The surface covered on this target, a DUF1694 domain-containing protein from Bacillaceae, joins a helix rich in basic residues to neighbouring strands and a proline-rich loop. The binder is a nanobody, numbered sequentially along its chain rather than by an antibody scheme. All structures and binding outcomes here come from computation, and none has been measured.

Target sequence: MGRDVNDLLEKAIYGNPETKPAERRLFLTTIFERVYIALTKKQVQAAPVYREVEQTMAKANNLHLFLNGNLAYSDYAAYIKIAVSQNVPYTVVNPPTPTPFALVLADKSQPVQKADRFIKDDLYEIDMAAD

Starting nanobody: QVQLQESGGGLVQAGGSLRLSCAASGSIFRILEWGWYRQAPGKEREFVAAIDDDGNTDYADSVKGRFTISRDNAKNTVYLQMNSLKPEDTAVYYCAVIYEGDYIVNYWGQGTQVTVSS

Predicted complex (target, then binder):
């Protein structure tokens, strides 16, 4: 899982159109080019919430928040509260197949210019190494 | 809301072929991607094939070269041509769509049984 995810990310970074269906399975129905921030399962479950999500919601427009319905509501409720307060619509997605990602903050329709969409801390590394 | 209806499943001998169809009805504007998934008894649901609105396709490694996804936008229908079927392909096959209205939503069909006998 983790190695296949990294291979997909490399192809997506270089703009391969063939990766879009796989990206939608990975990023909770959206595609890599639209992603501002993606958090893994353990990152979403961690307290306190990742400030990068709140900061992005305060600065960017045309956003949509995607959440992994495989998590308990209590795991992502704080992110929904932030999204509501910032007038950012959200969707809880039931992924068709497993994905390490549990939160994706994305532009509704346009590519974003951002150098780093992931927060590669210890929790990220744990989730991305799991099979 | 979108309704999906699969058809074309059945019993076939190994080496045979089947063609699955999935028709969408209801409020079908802005379907971004069609997908086929399958679930065998006692196993997790797995990805089989997808085709998006730009025509990009993706396949699971286990079916590449044997299965072909295609679509007919005029009929709002996706197809899965399954050739060289193996007993391992036995599963319930589900059609799914990613729909982009005001929000992105997944819709699922009820499934169609494919049984491949040796």

At the outset, binder E33 in CDR1 and D52 in CDR2 form salt bridges with target R24, while D58 in CDR2 pairs with target R25. CDR3 reaches across to the strands, and the framework's Y37, R45 and W108 lie against target P96. Each mutant is made from the best design so far, initially this one.

## D58→R and Y103→K

The D58→R, Y103→K mutant should bind far less avidly than the starting design. No reliable pose emerges, so only the old contacts can guide an explanation. Arginine at 58 would put like charges together at target R25, while lysine removes the CDR3 ring that rests on target H64 and P89.

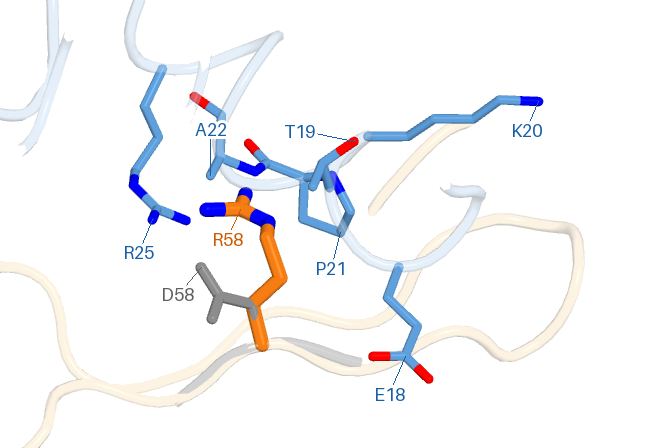
D58→R, laid onto the earlier pose near target P21 and R25, with the old side chain gray, the new one orange and target residues blue. These views use one predicted model apiece and draw its polar contacts as dashes; the text goes by what most predictions agree on, which may be fewer bonds.

## T57→K, E100→Y and I104→M

The predicted effect of T57→K, E100→Y and I104→M on binding is a large reduction. The binder's placement becomes uncertain. T57 and E100 only graze the target, but I104 in CDR3 sits against target T29 and F66, where flexible methionine may fit less well. The swaps also add positive charge to a binder facing a basic surface.

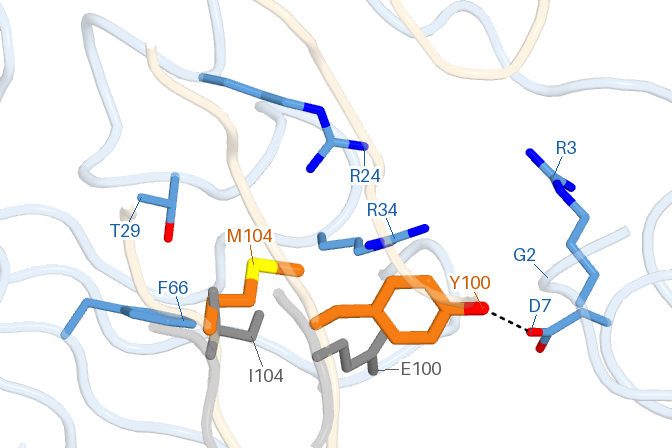
I104→M and E100→Y, with target T29, R34 and F66.

## D58→T, I98→Y and Y103→I

The D58→T, I98→Y, Y103→I variant is expected to perform far worse than the starting design. It has no dependable pose. Threonine cannot keep the salt bridge to target R25, tyrosine adds bulk where I98 in CDR3 meets target R24, and isoleucine replaces the ring beside target H64. Any of these could be responsible.

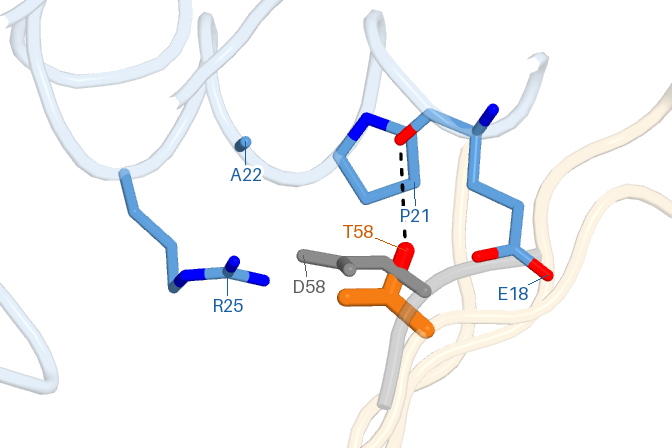
D58→T, with target P21, A22 and R25.

## E33→N, I98→Y and I104→R

According to the prediction, the E33→N, I98→Y, I104→R variant binds far worse than the starting design. The model cannot place it convincingly. Asparagine removes a negative partner of target R24, tyrosine may crowd that same arginine, and the new charge at 104 seems ill suited to the nonpolar ring of target F66.

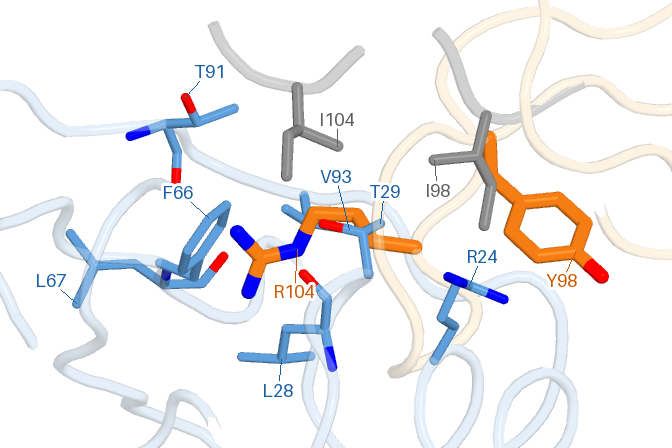
I104→R and I98→Y, laid onto the earlier pose near target R24, T29 and F66.

## E33→I, D52→E and Y103→W

The E33→I, D52→E, Y103→W mutant should bind much less avidly than the starting design. Its pose is unresolved. The acids that hold target R24 are altered together, one losing its charge and the other growing longer, which plausibly disrupts their pairing. The larger ring at 103 cannot be judged separately.

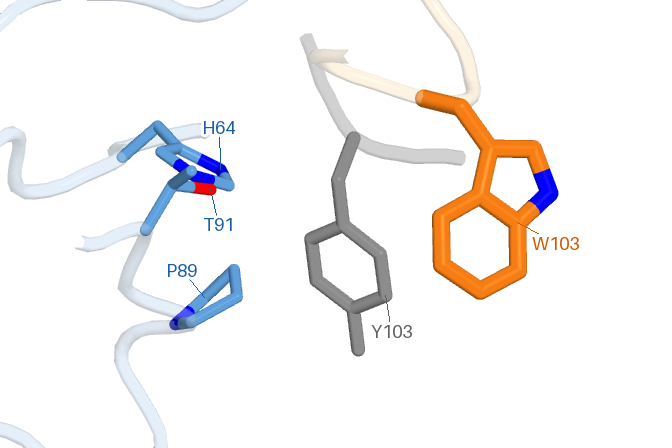
Y103→W, laid onto the earlier pose near target H64, P89 and T91.

## I98→T and N106→E

Judged against the starting design, the computed effect of I98→T and N106→E on binding is a reduction. No trustworthy pose is found. Threonine offers less nonpolar surface to target R24, whose side chain has a hydrocarbon stretch beneath its charge. N106 in CDR3 only brushes target T29, V93 and N94, none of which offers glutamate a countercharge.

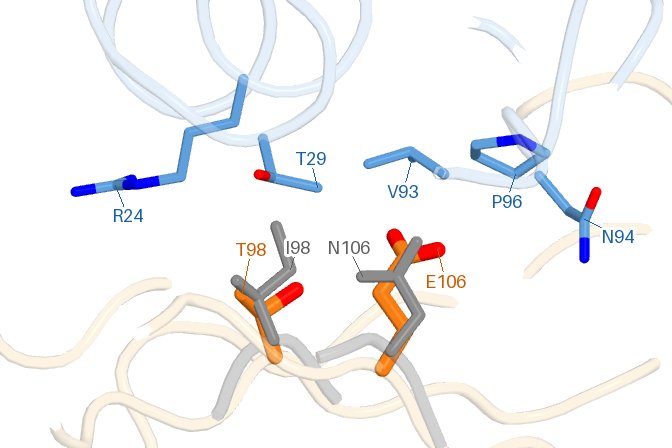
N106→E and I98→T, with target R24, T29, V93 and N94.

## A50→L and I98→H

The A50→L, I98→H variant is predicted to perform far worse than the starting design. Its position on the target is unclear. A50 in CDR2 lies just within reach of target P21 and R25, so leucine may lack room. Histidine puts a polar ring where isoleucine supports target R24.

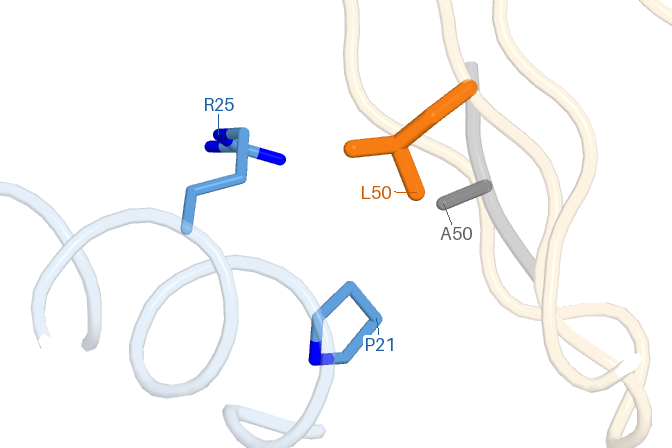
A50→L, with target P21 and R25.

## D58→F, E100→R and Y103→W

By prediction, the D58→F, E100→R, Y103→W variant binds much worse than the starting design. No pose is well supported. Phenylalanine gives up the salt bridge to target R25, and arginine reverses a CDR3 charge near target R34 and K108. Both changes probably weaken the electrostatic match, whatever tryptophan contributes.

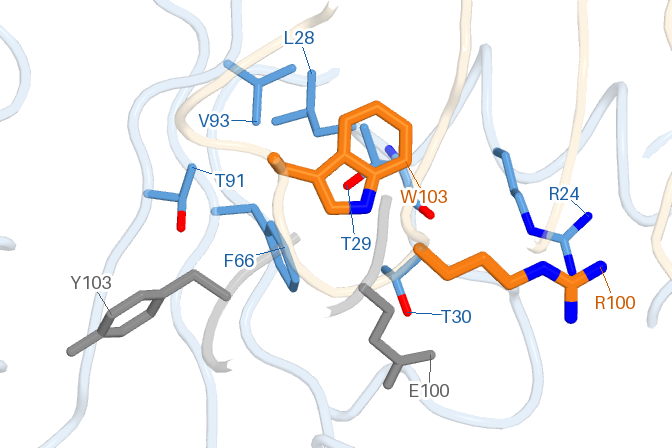
Y103→W and E100→R, laid onto the earlier pose near target R24, T29 and F66.

## N56→R, V105→S and N106→S

The N56→R, V105→S, N106→S mutant should bind far less avidly than the starting design. The model settles on no pose. N56 in CDR2 hydrogen-bonds to the backbone of target P17 and lies against E18 and P21, where arginine may be too long and too positive. The other swaps replace CDR3 residues with little or no target contact.

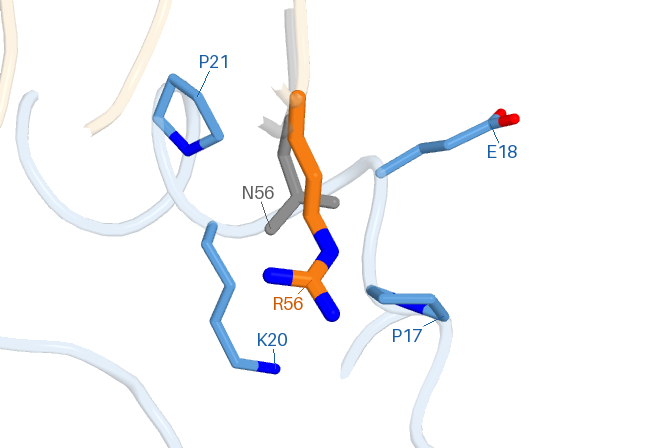
N56→R, with target P17, E18, K20 and P21.

## N56→S and T57→D

The predicted effect of N56→S and T57→D on binding is a large improvement over the starting design. Serine gives up the hydrogen bond to target P17 and lightly meets T19, K20 and P21, while D57 skims target T19. Binder A50 now rests on target P21 and D58 on T19, although Y103 leaves target H64.

A smaller residue at 56 may let CDR2 settle against the start of the helix, and the added acid may suit the basic surface. Their shares cannot be separated. Both swaps are carried forward in the best design so far.

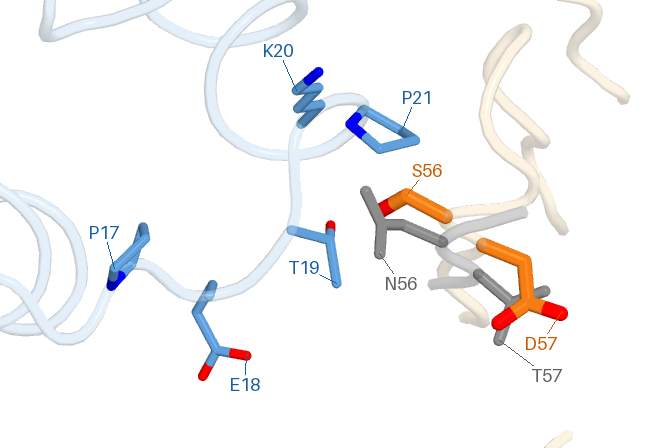
N56→S and T57→D, with target P17, E18, T19, K20 and P21.

## W34→M, V105→S and N106→Q

The W34→M, V105→S, N106→Q variant is expected to perform better than the best design so far. Positions 34, in CDR1, and 105 have no lasting target contact before or after, and Q106 only grazes target N94 and P96. Elsewhere, binder E33 gains contact with target R24, R45 with P96 and S56 with K20, while D52 leaves P21.

The swapped residues' own contacts do not explain the gain, which may come from changes in loop shape. All three swaps are kept.

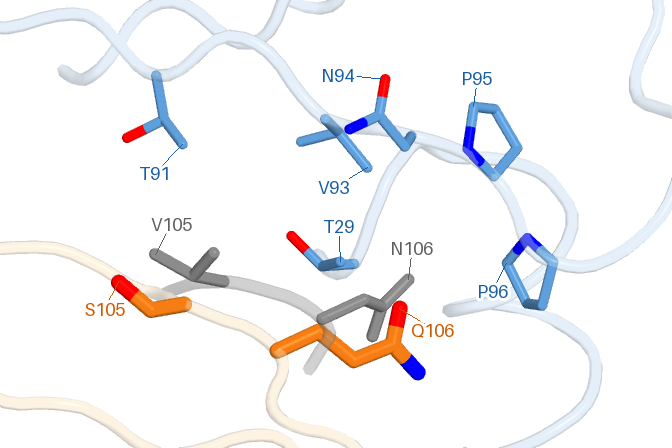
N106→Q and V105→S, with target V93, N94 and P96.

## L32→Y, A50→Y and D52→E

According to the prediction, the L32→Y, A50→Y, D52→E variant binds far worse than the best design so far. It cannot be placed reliably. L32 in CDR1 touches target R24, A50 fits against target P21, and D52 lies along target K20 while pairing with R24. Every swap enlarges a side chain, suggesting crowding around the helix.

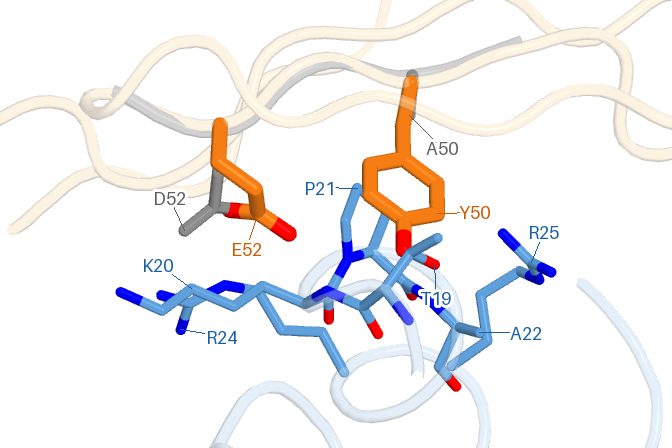
D52→E and A50→Y, laid onto the earlier pose near target K20, P21 and R24.

## E33→D, M34→W and Y99→E

The E33→D, M34→W, Y99→E mutant should bind less avidly than the best design so far. D33 keeps contact with target P21 and forms a salt bridge with R24, while positions 34 and 99 stay off the target. However, binder D52 loses its own bridge to R24, and both D52 and D54 leave target K20. New hydrogen bonds, from binder D58 to target T19 and from Q106 to the backbone of target N94, apparently do not compensate.

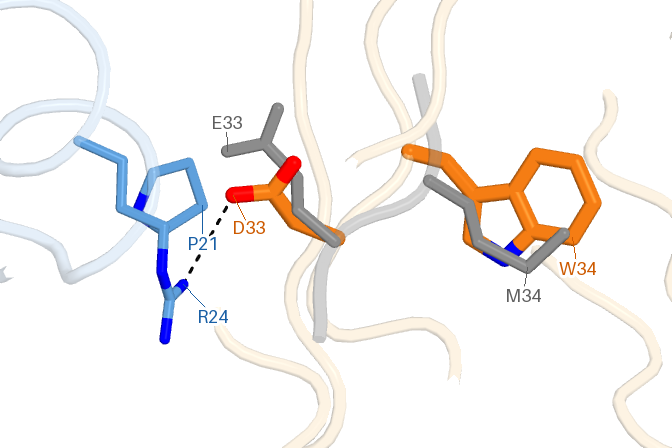
E33→D and M34→W, with target P21 and R24.

## E33→D and S56→N

Against the best design so far, the computed effect of E33→D and S56→N on binding is a large reduction. The pose shifts, and D33 keeps target P21 but not R24. Asparagine lies on target T19, giving up the hydrogen bond that serine makes to the K20 backbone. Binder D52 again loses R24, and D52 and D54 again leave K20. These losses accompany both E33→D mutants, hinting that the shorter acid unsettles its neighbours.

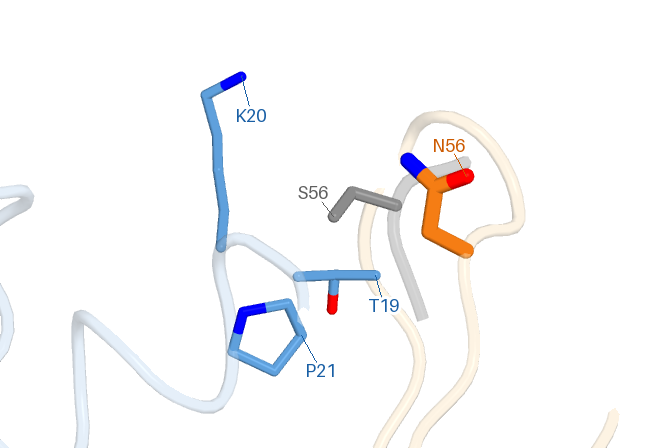
S56→N, with target T19, K20 and P21.

## I98→T and I104→R

The I98→T, I104→R variant is predicted to perform far worse than the best design so far. I98 rests against target R24 and T29, and I104 against target F66, but neither replacement keeps a lasting contact. Binder R45 also comes away from target P96. Nonpolar side chains appear to hold CDR3 down, and this polar pair seems unable to do so.

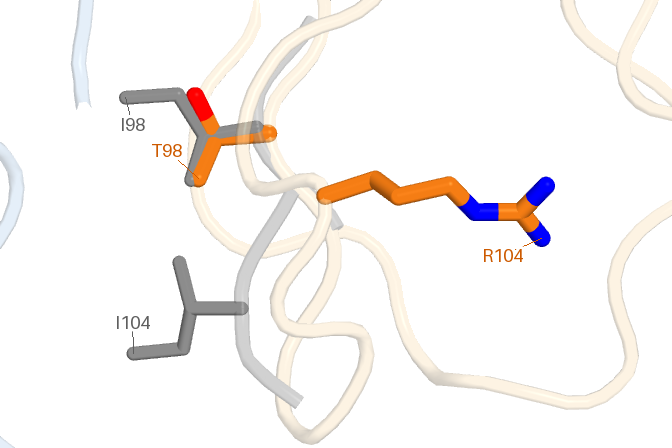
I104→R and I98→T, with the old binder laid onto the new pose and no target residue close enough to be drawn.

## E33→L, D57→E and D58→G

By prediction, the E33→L, D57→E, D58→G variant binds much worse than the best design so far. No credible pose results. Leucine removes an acid beside target R24, and glycine erases the side chain that meets target T19 and P21 and pairs with R25. These losses probably matter more than lengthening the peripheral D57.

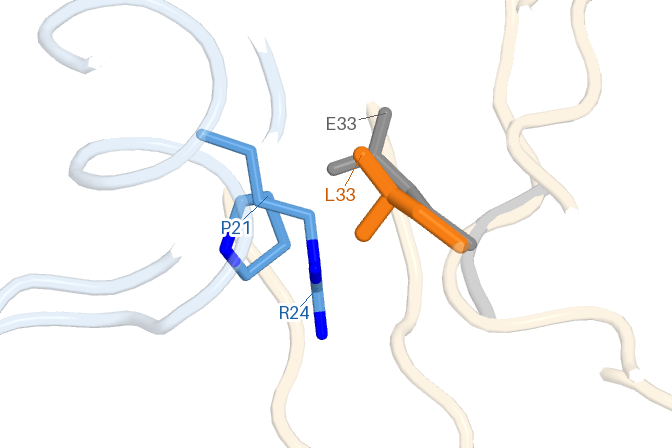
E33→L, laid onto the earlier pose near target P21 and R24.

## D54→N, S56→I and Q106→E

The D54→N, S56→I, Q106→E mutant should bind far less avidly than the best design so far. Its placement is uncertain. In CDR2, D54 forms a salt bridge with target K20 and S56 hydrogen-bonds to that lysine's backbone. Asparagine lacks the charge and isoleucine the hydroxyl, so this hold is probably lost. Glutamate at 106 adds a charge near the uncharged target N94 and P96.

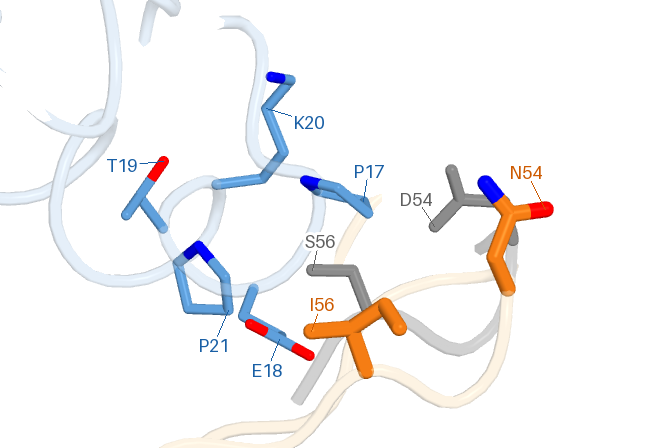
S56→I and D54→N, with target T19, K20 and P21.

## D58→E and E100→F

The predicted effect of D58→E and E100→F on binding is a large reduction from the best design so far. The binder adopts a different pose. E58 loses the contacts with target T19, P21 and R25, while F100 leaves the vicinity of target R34 and K108 to nestle among target L26, F27, F32, F101 and F118. The exposed ring may draw the binder to this nonpolar patch, or the longer acid may fit the original site poorly.

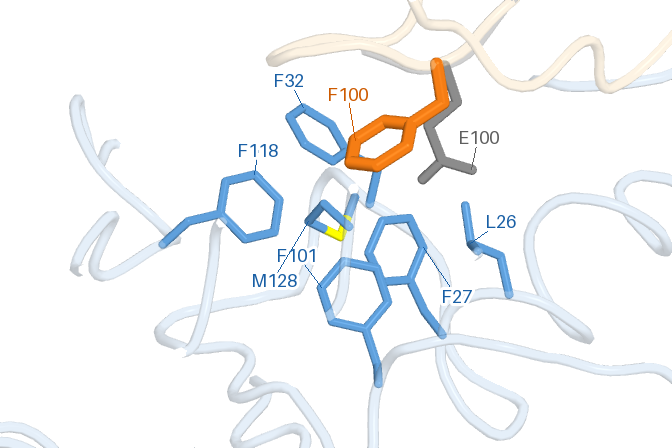
E100→F, with the old binder laid onto the new pose near target L26, F27, F32, F101 and F118.

## What the target wants from a binder

The best design overall carries W34→M, N56→S, T57→D, V105→S and N106→Q. It is predicted to bind far better than the starting nanobody, with moderate confidence in the modelled interface.

Final nanobody: QVQLQESGGGLVQAGGSLRLSCAASGSIFRILEMGWYRQAPGKEREFVAAIDDDGSDDYADSVKGRFTISRDNAKNTVYLQMNSLKPEDTAVYYCAVIYEGDYISQYWGQGTQVTVSS

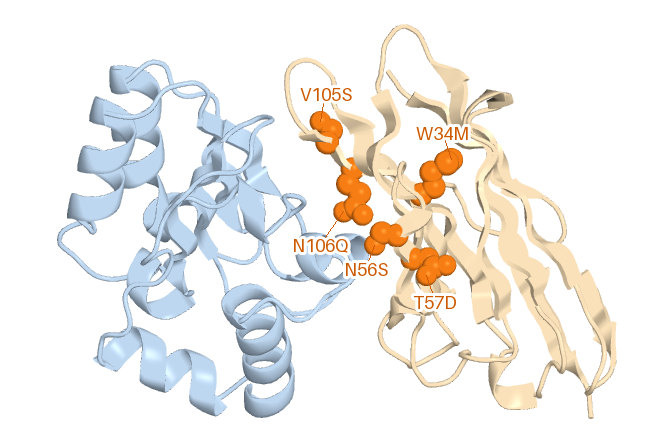
The whole final complex, with the target pale blue, the binder pale orange and side chains that differ from the start as orange spheres.

The predictions favor acids facing the target's basic helix: binder D54 at K20, D52 and E33 at R24, and D58 at R25. Length seems to matter as well as charge, since mutants that exchange aspartate and glutamate at 33, 52 or 58 all fare worse. Small residues suit the start of the helix, with binder A50 against target P21 and S56 at the K20 backbone, accompanied by D57.

Beside this charged patch, the predictions favor nonpolar and aromatic contacts: binder L32 and I98 at target R24, I104 at F66 and Y103 at H64. In the framework, F47 meets target R25, while Y37, R45 and W108 cover target P96, though none of these is varied.

The models disfavor removing or reversing the acids, adding bulk at 50 or 56, and replacing I98 or I104, especially with polar residues. Because every mutant combines swaps, these preferences are inferences from recurring patterns rather than isolated effects.